# Minibinder variants against an HTH merR-type domain-containing protein

Target, an HTH merR-type domain-containing protein: MDLIPIGEAAAKLGMAPSALRYYDERGLVHPAARRGGKRMYDQEQLRRLAFIKVAHALALPLDTAAAVLDAPGSQWREALERQIAALEHAIAQARTAQTFLTHAIQCPTDHPARECPTMLNGLDALLSGTPVTDLMDENH

Starting binder: GDDDPPEDDEILRTFAALLARNGVPNTDRSRDLFLAWLDVNGPNPDPAAIAEAVRRIAEHLARYGQ

The predicted pose of the binder on its target:
């Protein structure tokens, strides 16, 4: 396994060298060696950096990536379960928003907030004490 | 190419200056969010892209805590 310097590693990954230094400083991905003070990386360290990049492209936080890389025992499973639940909640909220906008687009008015019956009925329900969460559940 | 020590890293200095202008502490949390953005958007973002990223980070931290 060949060692490559930080600049080459960063270029190979499409990452900034400052990101590689940061992950070393955070204790997440250390260089395999140092030569003349220069950080040197091997294939194993490149895979760990690539995993962090993939996690971030999937909108997963650094602590989730760190758990998969190094958490002991079942702690990584718990971290993933928490993130999966958070994503499920976000998906439900996005679906509700999508349904709301789809209905609003279909309204034959130039002024949907003032004239759309579906929107006005929902707003009147809120004014009468209907929780927003009840309106969200109606859009499953 | 680029080597240790990175004492004149323009990207991180630009980020830190923009955090200060937005009243956001430069913490592990704010840096984690920025590095996540940088990993996705590539190693050479222009200053306008960095400013937008900082604005979004500031909004996120204001909503969910530091």
């Amino acid at each position: 396994m060949d060692l490559i310097p930080i600049g080459e590693a960063a270029a190979k990954l499409g990452m900034a060298p400052s990101a590689l230094r940061y992950y070393d400083e955070r204790g997440l991905v250390h260089p395999a060696a140092r030569r003349g003070g220069k950080r040197m990386y091997d294939q194993e360290q490149l895979r760990r950096l690539a995993f962090i990049k993939v996690a971030h492209a999937l909108a997963l936080p650094l602590d989730t990536a760190a758990a998969v890389l190094d958490a002991p025992g079942s702690q990584w499973r718990e971290a993933l379960e928490r993130q999966i639940a958070a994503l499920e909640h976000a998906i439900a909220q996005a679906r509700t928003a999508q349904t709301f906008l789809t209905h609003a687009i279909q309204c034959p008015t130039d002024h949907p907030a003032r004239e759309c019956p579906t929107m006005l009925n929902g707003l009147d329900a809120l004014l009468s004490g209907t929780p927003v969460t009840d309106l969200m559940d109606e859009n499953h | 190419g680029d080597d240790d020590p990175p004492e004149d890293d323009e990207i991180l200095r630009t980020f830190a200056a923009l955090l200060a202008r937005n009243g956001v502490p430069n913490t592990d949390r704010s840096r984690d969010l920025f590095l996540a953005w940088l990993d996705v958007n590539g190693p050479n973002p222009d200053p306008a892209a960095i400013a937008e990223a900082v604005r979004r980070i500031a909004e996120h931290l204001a909503r969910y805590g530091q």

All structures and effects on binding were computed rather than measured, and reflect how a prediction model judged the interface.

1. Binder Ala36, which rested against target His56, was changed to Trp, and Pro43, which lay on target Gly14, Met15 and Ala16, to Ile. Predicted affinity decreased sharply, and the starting design remained the incumbent. The variant could not be placed reliably on the target. Crowding by tryptophan or loss of proline's rigidity may have been responsible.

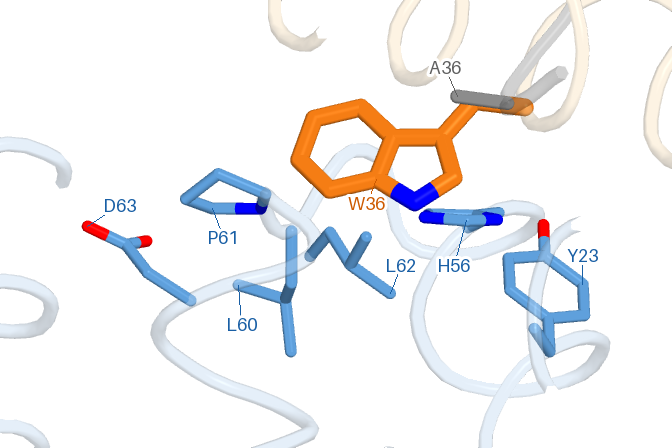
Ala36 to Trp overlaid on the earlier pose near target His56 and Leu62, with the old side chain gray, the new one orange and target residues blue. Throughout, dashed lines are the polar contacts of just the one model drawn; the discussion ignores those that don't recur across predictions.

2. Binder Asp3, a loop residue that packed and formed a salt bridge with target Lys38, was changed to Trp. The replacement was predicted to diminish binding greatly and was dropped. No dependable bound arrangement emerged, and the original contacts alone did not establish why the cost was so high.

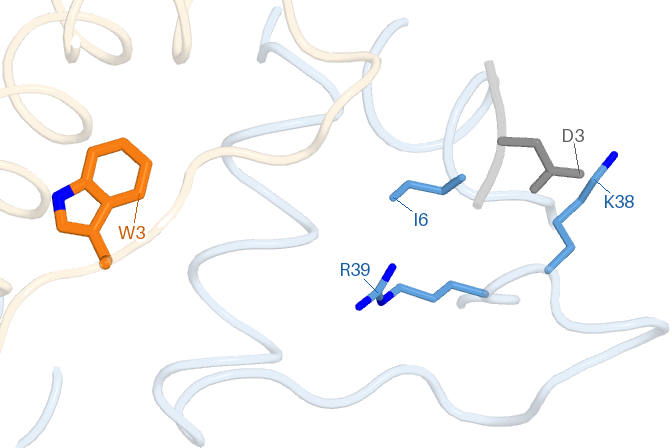
Asp3 to Trp overlaid on the earlier pose near target Ile6, Lys38 and Arg39.

3. In the binder's second helix, Asp39 was changed to Glu. The aspartate had hydrogen-bonded to target Tyr23 and His56 while leaning on the tyrosine. This variant scored far below the incumbent and was discarded. Its position on the target was uncertain. Since the charge was preserved, the extra methylene probably carried the carboxylate beyond good hydrogen-bonding geometry.

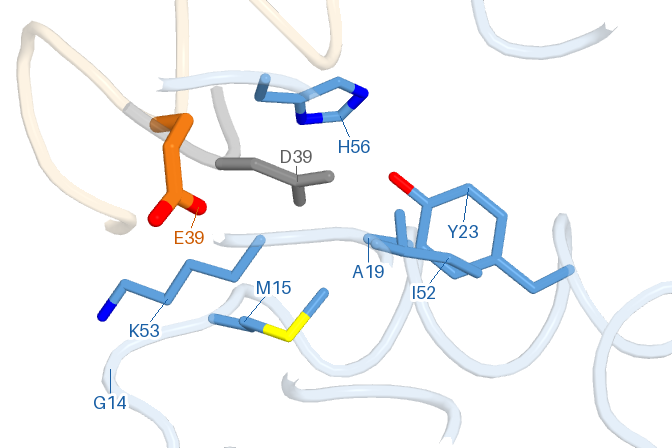
Asp39 to Glu, with target Tyr23, Lys53 and His56.

4. Binder Asp2, which grazed target Gly7, was changed to Ile, and Asp3, the partner of target Lys38, to Tyr. Predicted affinity was essentially unchanged, so the incumbent stayed. Ile2 made no lasting contact, and Tyr3 only brushed target Gly37. The Lys38 salt bridge thus appeared dispensable, making its loss an unlikely explanation for variant 2.

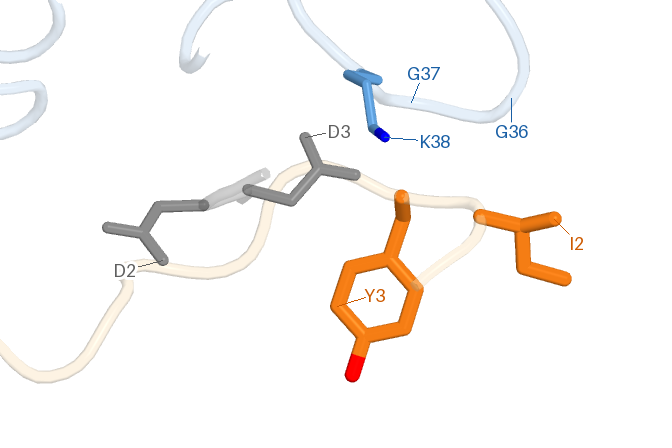
Asp2 to Ile and Asp3 to Tyr near target Gly37 and Lys38, with the old binder overlaid on the new pose.

5. Binder Leu38, which sat against target Ala16, was changed to Phe, and Asp39, hydrogen-bonded to target Tyr23 and His56, to Asn. The pair was expected to hurt binding badly and was not kept. The model found no convincing placement. Neutral asparagine may have made weaker hydrogen bonds, or the phenyl ring may have been too large.

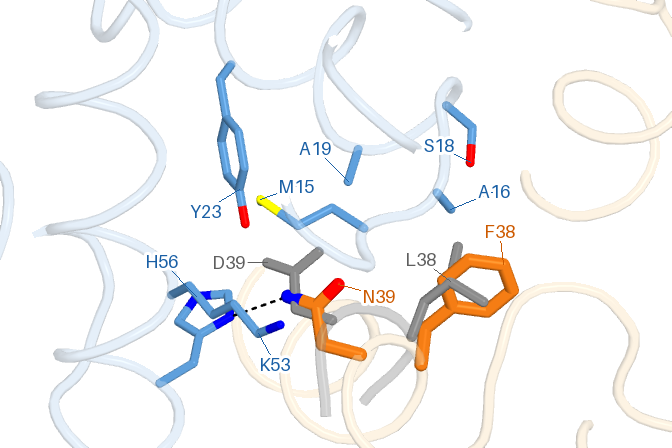
Leu38 to Phe and Asp39 to Asn, with target Ala16, Tyr23 and His56.

6. Binder Asp28, early in the second helix and joined to target Tyr22 by a backbone hydrogen bond, was changed to Ile. The replacement was predicted to boost binding, and this variant became the incumbent. Ile28 packed against target Arg26, while binder Val40 lost touch with target Ala57. Arginine has a hydrocarbon stem beneath its charged tip, which plausibly suited a nonpolar neighbour.

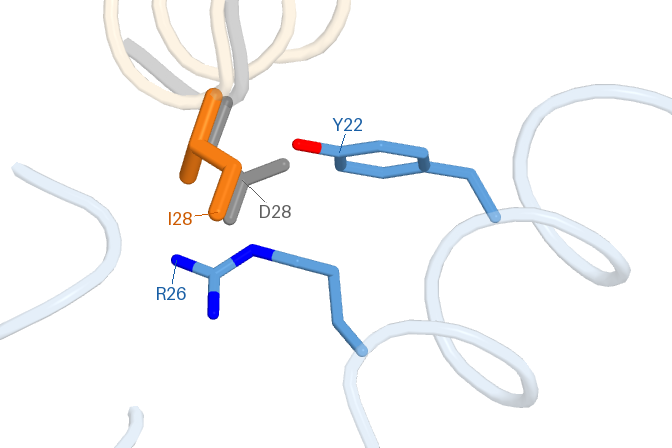
Asp28 to Ile, with target Tyr22 and Arg26.

7. At the binder's amino terminus, Gly1 was changed to Tyr and Asp2 to Glu; neither had held a steady target contact in the incumbent. The variant scored about level and was set aside. Tyr1 stayed free and Glu2 merely skimmed target Gly37, suggesting that this tip contributed little.

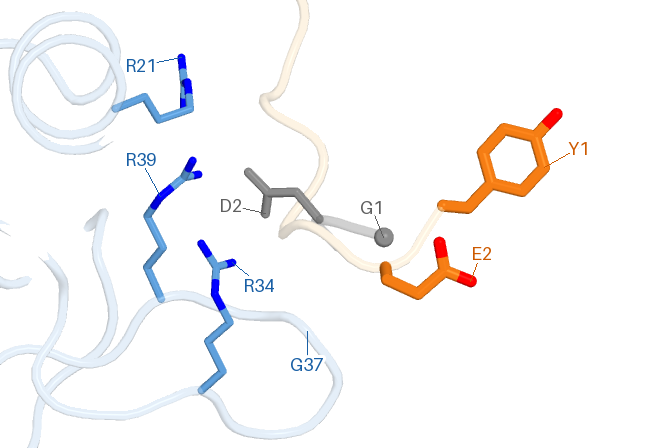
Gly1 to Tyr and Asp2 to Glu, with target Arg34, Gly37 and Arg39.

8. Binder Val40, which met target His56 from the second helix, was changed to Leu. Predicted affinity fell steeply, so valine was retained. The variant had no well-defined binding position. Both side chains are hydrophobic, so leucine's longer reach or different branching was the likely problem.

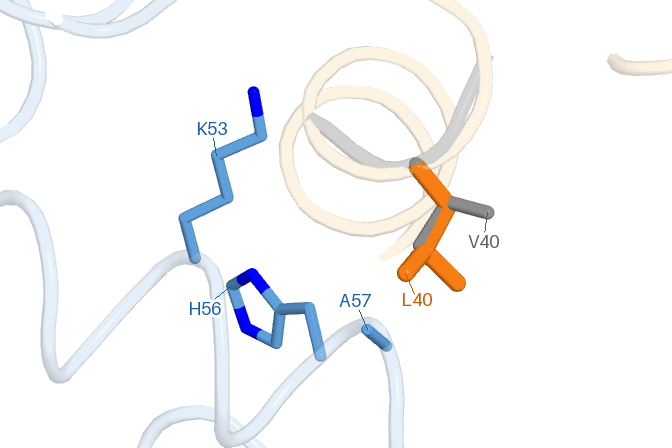
Val40 to Leu overlaid on the earlier pose near target Lys53, His56 and Ala57.

9. Binder Asp4 was changed to Glu, and Val40, beside target His56, to Met. Asp4 had touched target Ile6 and Lys38 and held target Arg39 through a salt bridge and a hydrogen bond to its backbone. The variant scored far below the incumbent and was rejected. No trustworthy complex was modelled. A longer residue at position 40 echoed variant 8, although lengthening Asp4 could also have disturbed its polar contacts.

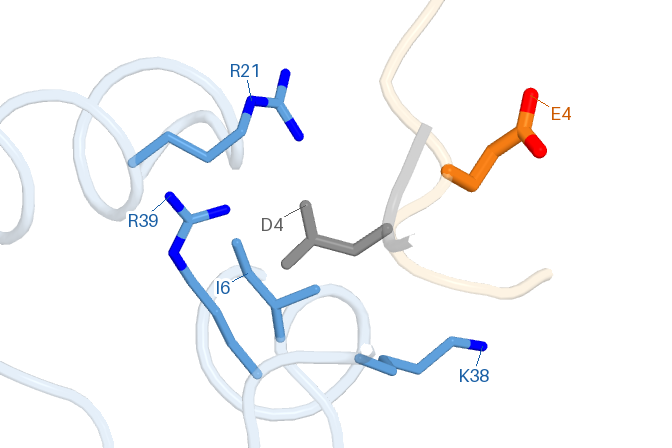
Asp4 to Glu overlaid on the earlier pose near target Ile6, Lys38 and Arg39.

10. Binder Asp9, a loop residue lying against target Ser18 and salt-bridged to target Arg21, was changed to Leu. A large loss of binding was predicted, and aspartate stayed. The model could not settle on a docking position. Leucine cannot pair with arginine's charge, which probably deprived the loop of an anchor.

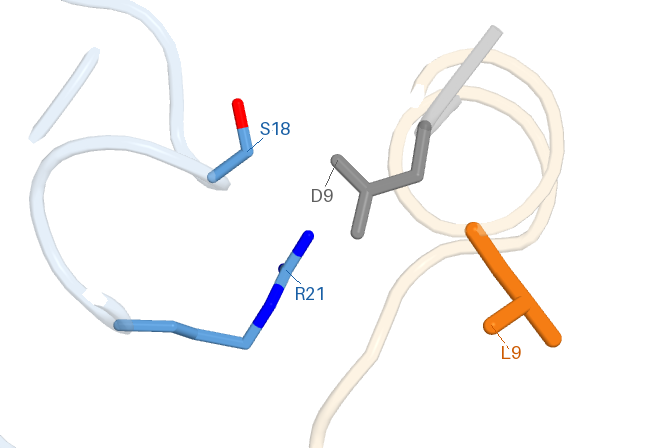
Asp9 to Leu, with target Ser18 and Arg21.

11. Midway along the binder's second helix, Leu35, which contacted target Ala19 and Tyr22, was changed to Val. Predicted affinity increased, making this the incumbent. Val35 kept those contacts and added target Tyr23. Binder Asp8 gained a backbone hydrogen bond with target Ser18 and a salt bridge to target Arg21, and binder Asp32 now packed against target Tyr22. The shorter side chain may have let the binder sit closer.

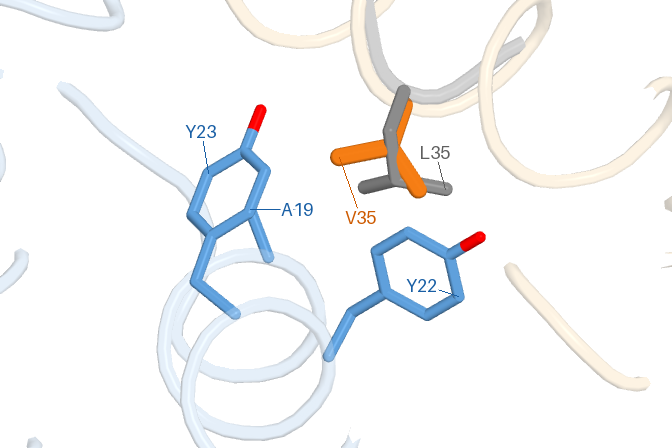
Leu35 to Val, with target Ala19, Tyr22 and Tyr23.

12. Binder Asp32 was changed to Ser. On the target, it had hydrogen-bonded to Tyr22, touched Tyr22 and Leu62, and paired with Arg26, while lying near the like-charged Asp63. The replacement was expected to hurt severely and was not adopted. The bound arrangement became unreliable. The salt bridge and Tyr22 contacts apparently outweighed any repulsion from Asp63.

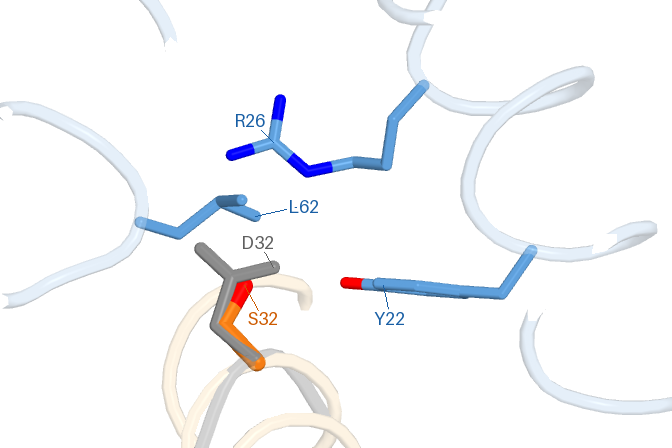
Asp32 to Ser overlaid on the earlier pose near target Tyr22, Arg26 and Leu62.

13. Binder Ala36, still against target His56, was changed to Ile. This was predicted to diminish binding greatly, so alanine remained. Ile36 kept the His56 contact, but binder Asp8 lost its salt bridge to target Arg21, and binder Asp32 no longer lay near target Asp63. Added bulk may have shifted the binder, a reading also compatible with variant 1.

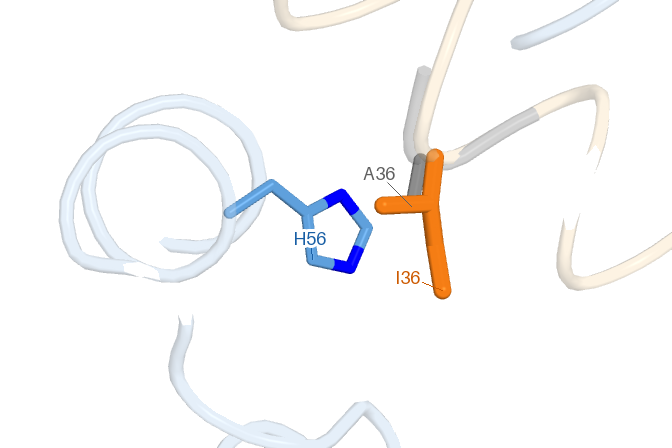
Ala36 to Ile, with target His56.

14. Binder Leu12, which touched target Ser18 from the first helix, was changed to Met, and Ser30, a second-helix residue without a stable target contact, to Thr. The variant scored above the incumbent and replaced it. Met12 still lay on Ser18, and Thr30 stayed out of the interface. The contacts did not explain the gain, and neither replacement could be credited alone.

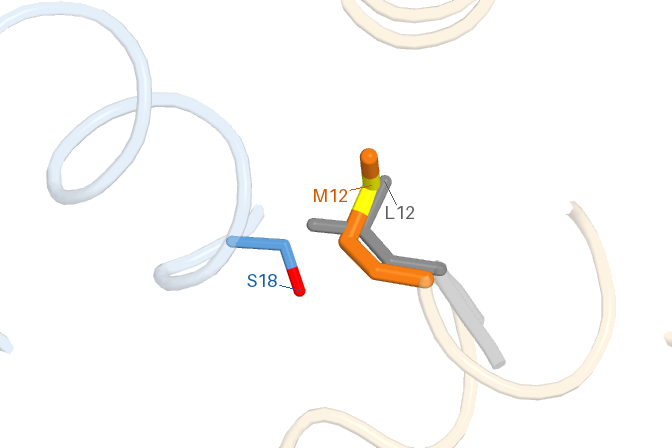
Leu12 to Met, with target Ser18.

15. Binder Asp2, now lightly touching target Lys38, was changed to Glu, and Ile11, which grazed target Ala16 and Ser18, to Val. Predicted affinity decreased, and both were dropped. Glu2 had no persistent contact, and Val11 brushed only Ser18. Since Glu2 had been tolerated in variant 7, trimming Ile11 was the likelier cause, though it was not tested alone.

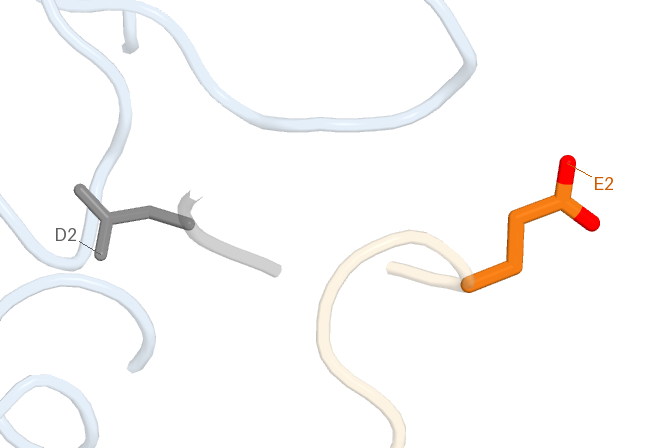
Asp2 to Glu, with the old binder overlaid on the new pose and no target residue near enough to draw.

16. Binder Met12, resting on target Ser18, was changed to Phe. Little effect on binding was predicted, and methionine was kept. Phe12 reached target Tyr22 as well as Ser18, but binder Asp32 lost its packing against that tyrosine, so the changes may have cancelled.

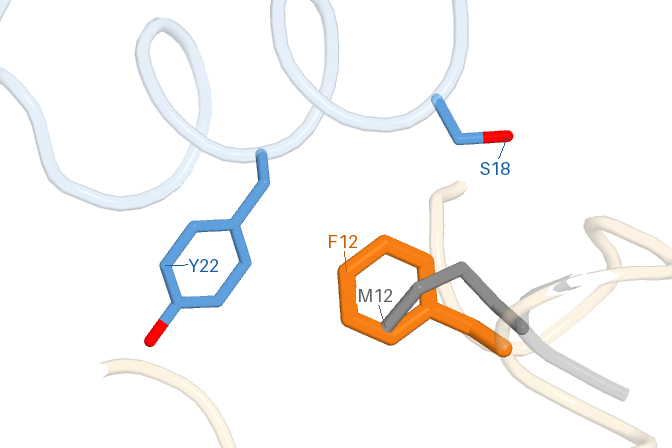
Met12 to Phe, with target Ser18 and Tyr22.

The best design overall was variant 14, which carried Leu12 to Met, Asp28 to Ile, Ser30 to Thr and Leu35 to Val. It scored far above the start, with a confidently predicted interface.

Final binder: GDDDPPEDDEIMRTFAALLARNGVPNTIRTRDLFVAWLDVNGPNPDPAAIAEAVRRIAEHLARYGQ

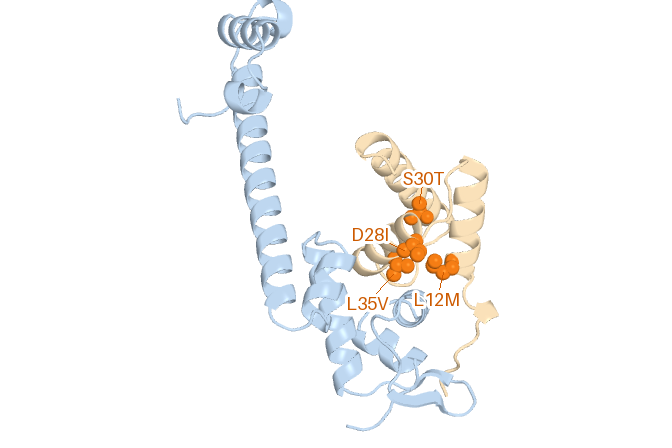
The final complex, with the target pale blue, the binder pale orange and side chains that differ from the start as orange spheres.

The predictions favored a binder whose second helix combined aspartates with compact nonpolar residues. Binder Asp32 engaged target Tyr22 and Arg26, and Asp39 engaged target Tyr23 and His56. Around them, Val35 fitted against target Ala19 and the tyrosines, Ala36 and Val40 against target His56, and Ile28 against target Arg26. In the binder's amino-terminal loop, Asp9 paired with target Arg21, and Asp4 with target Arg21 and Arg39, while binder Leu38 and Pro43 covered the patch around target Ala16. Asp4, Leu38 and Pro43 were never replaced alone, so their requirements remained less certain.

The predictions disfavored added bulk at binder positions 36 and 40, a longer acid at 39, and loss of the carboxylate at 9 or 32. Position 12 accepted methionine or phenylalanine, and the first three residues tolerated several replacements without benefit, although tryptophan at position 3 was one to avoid.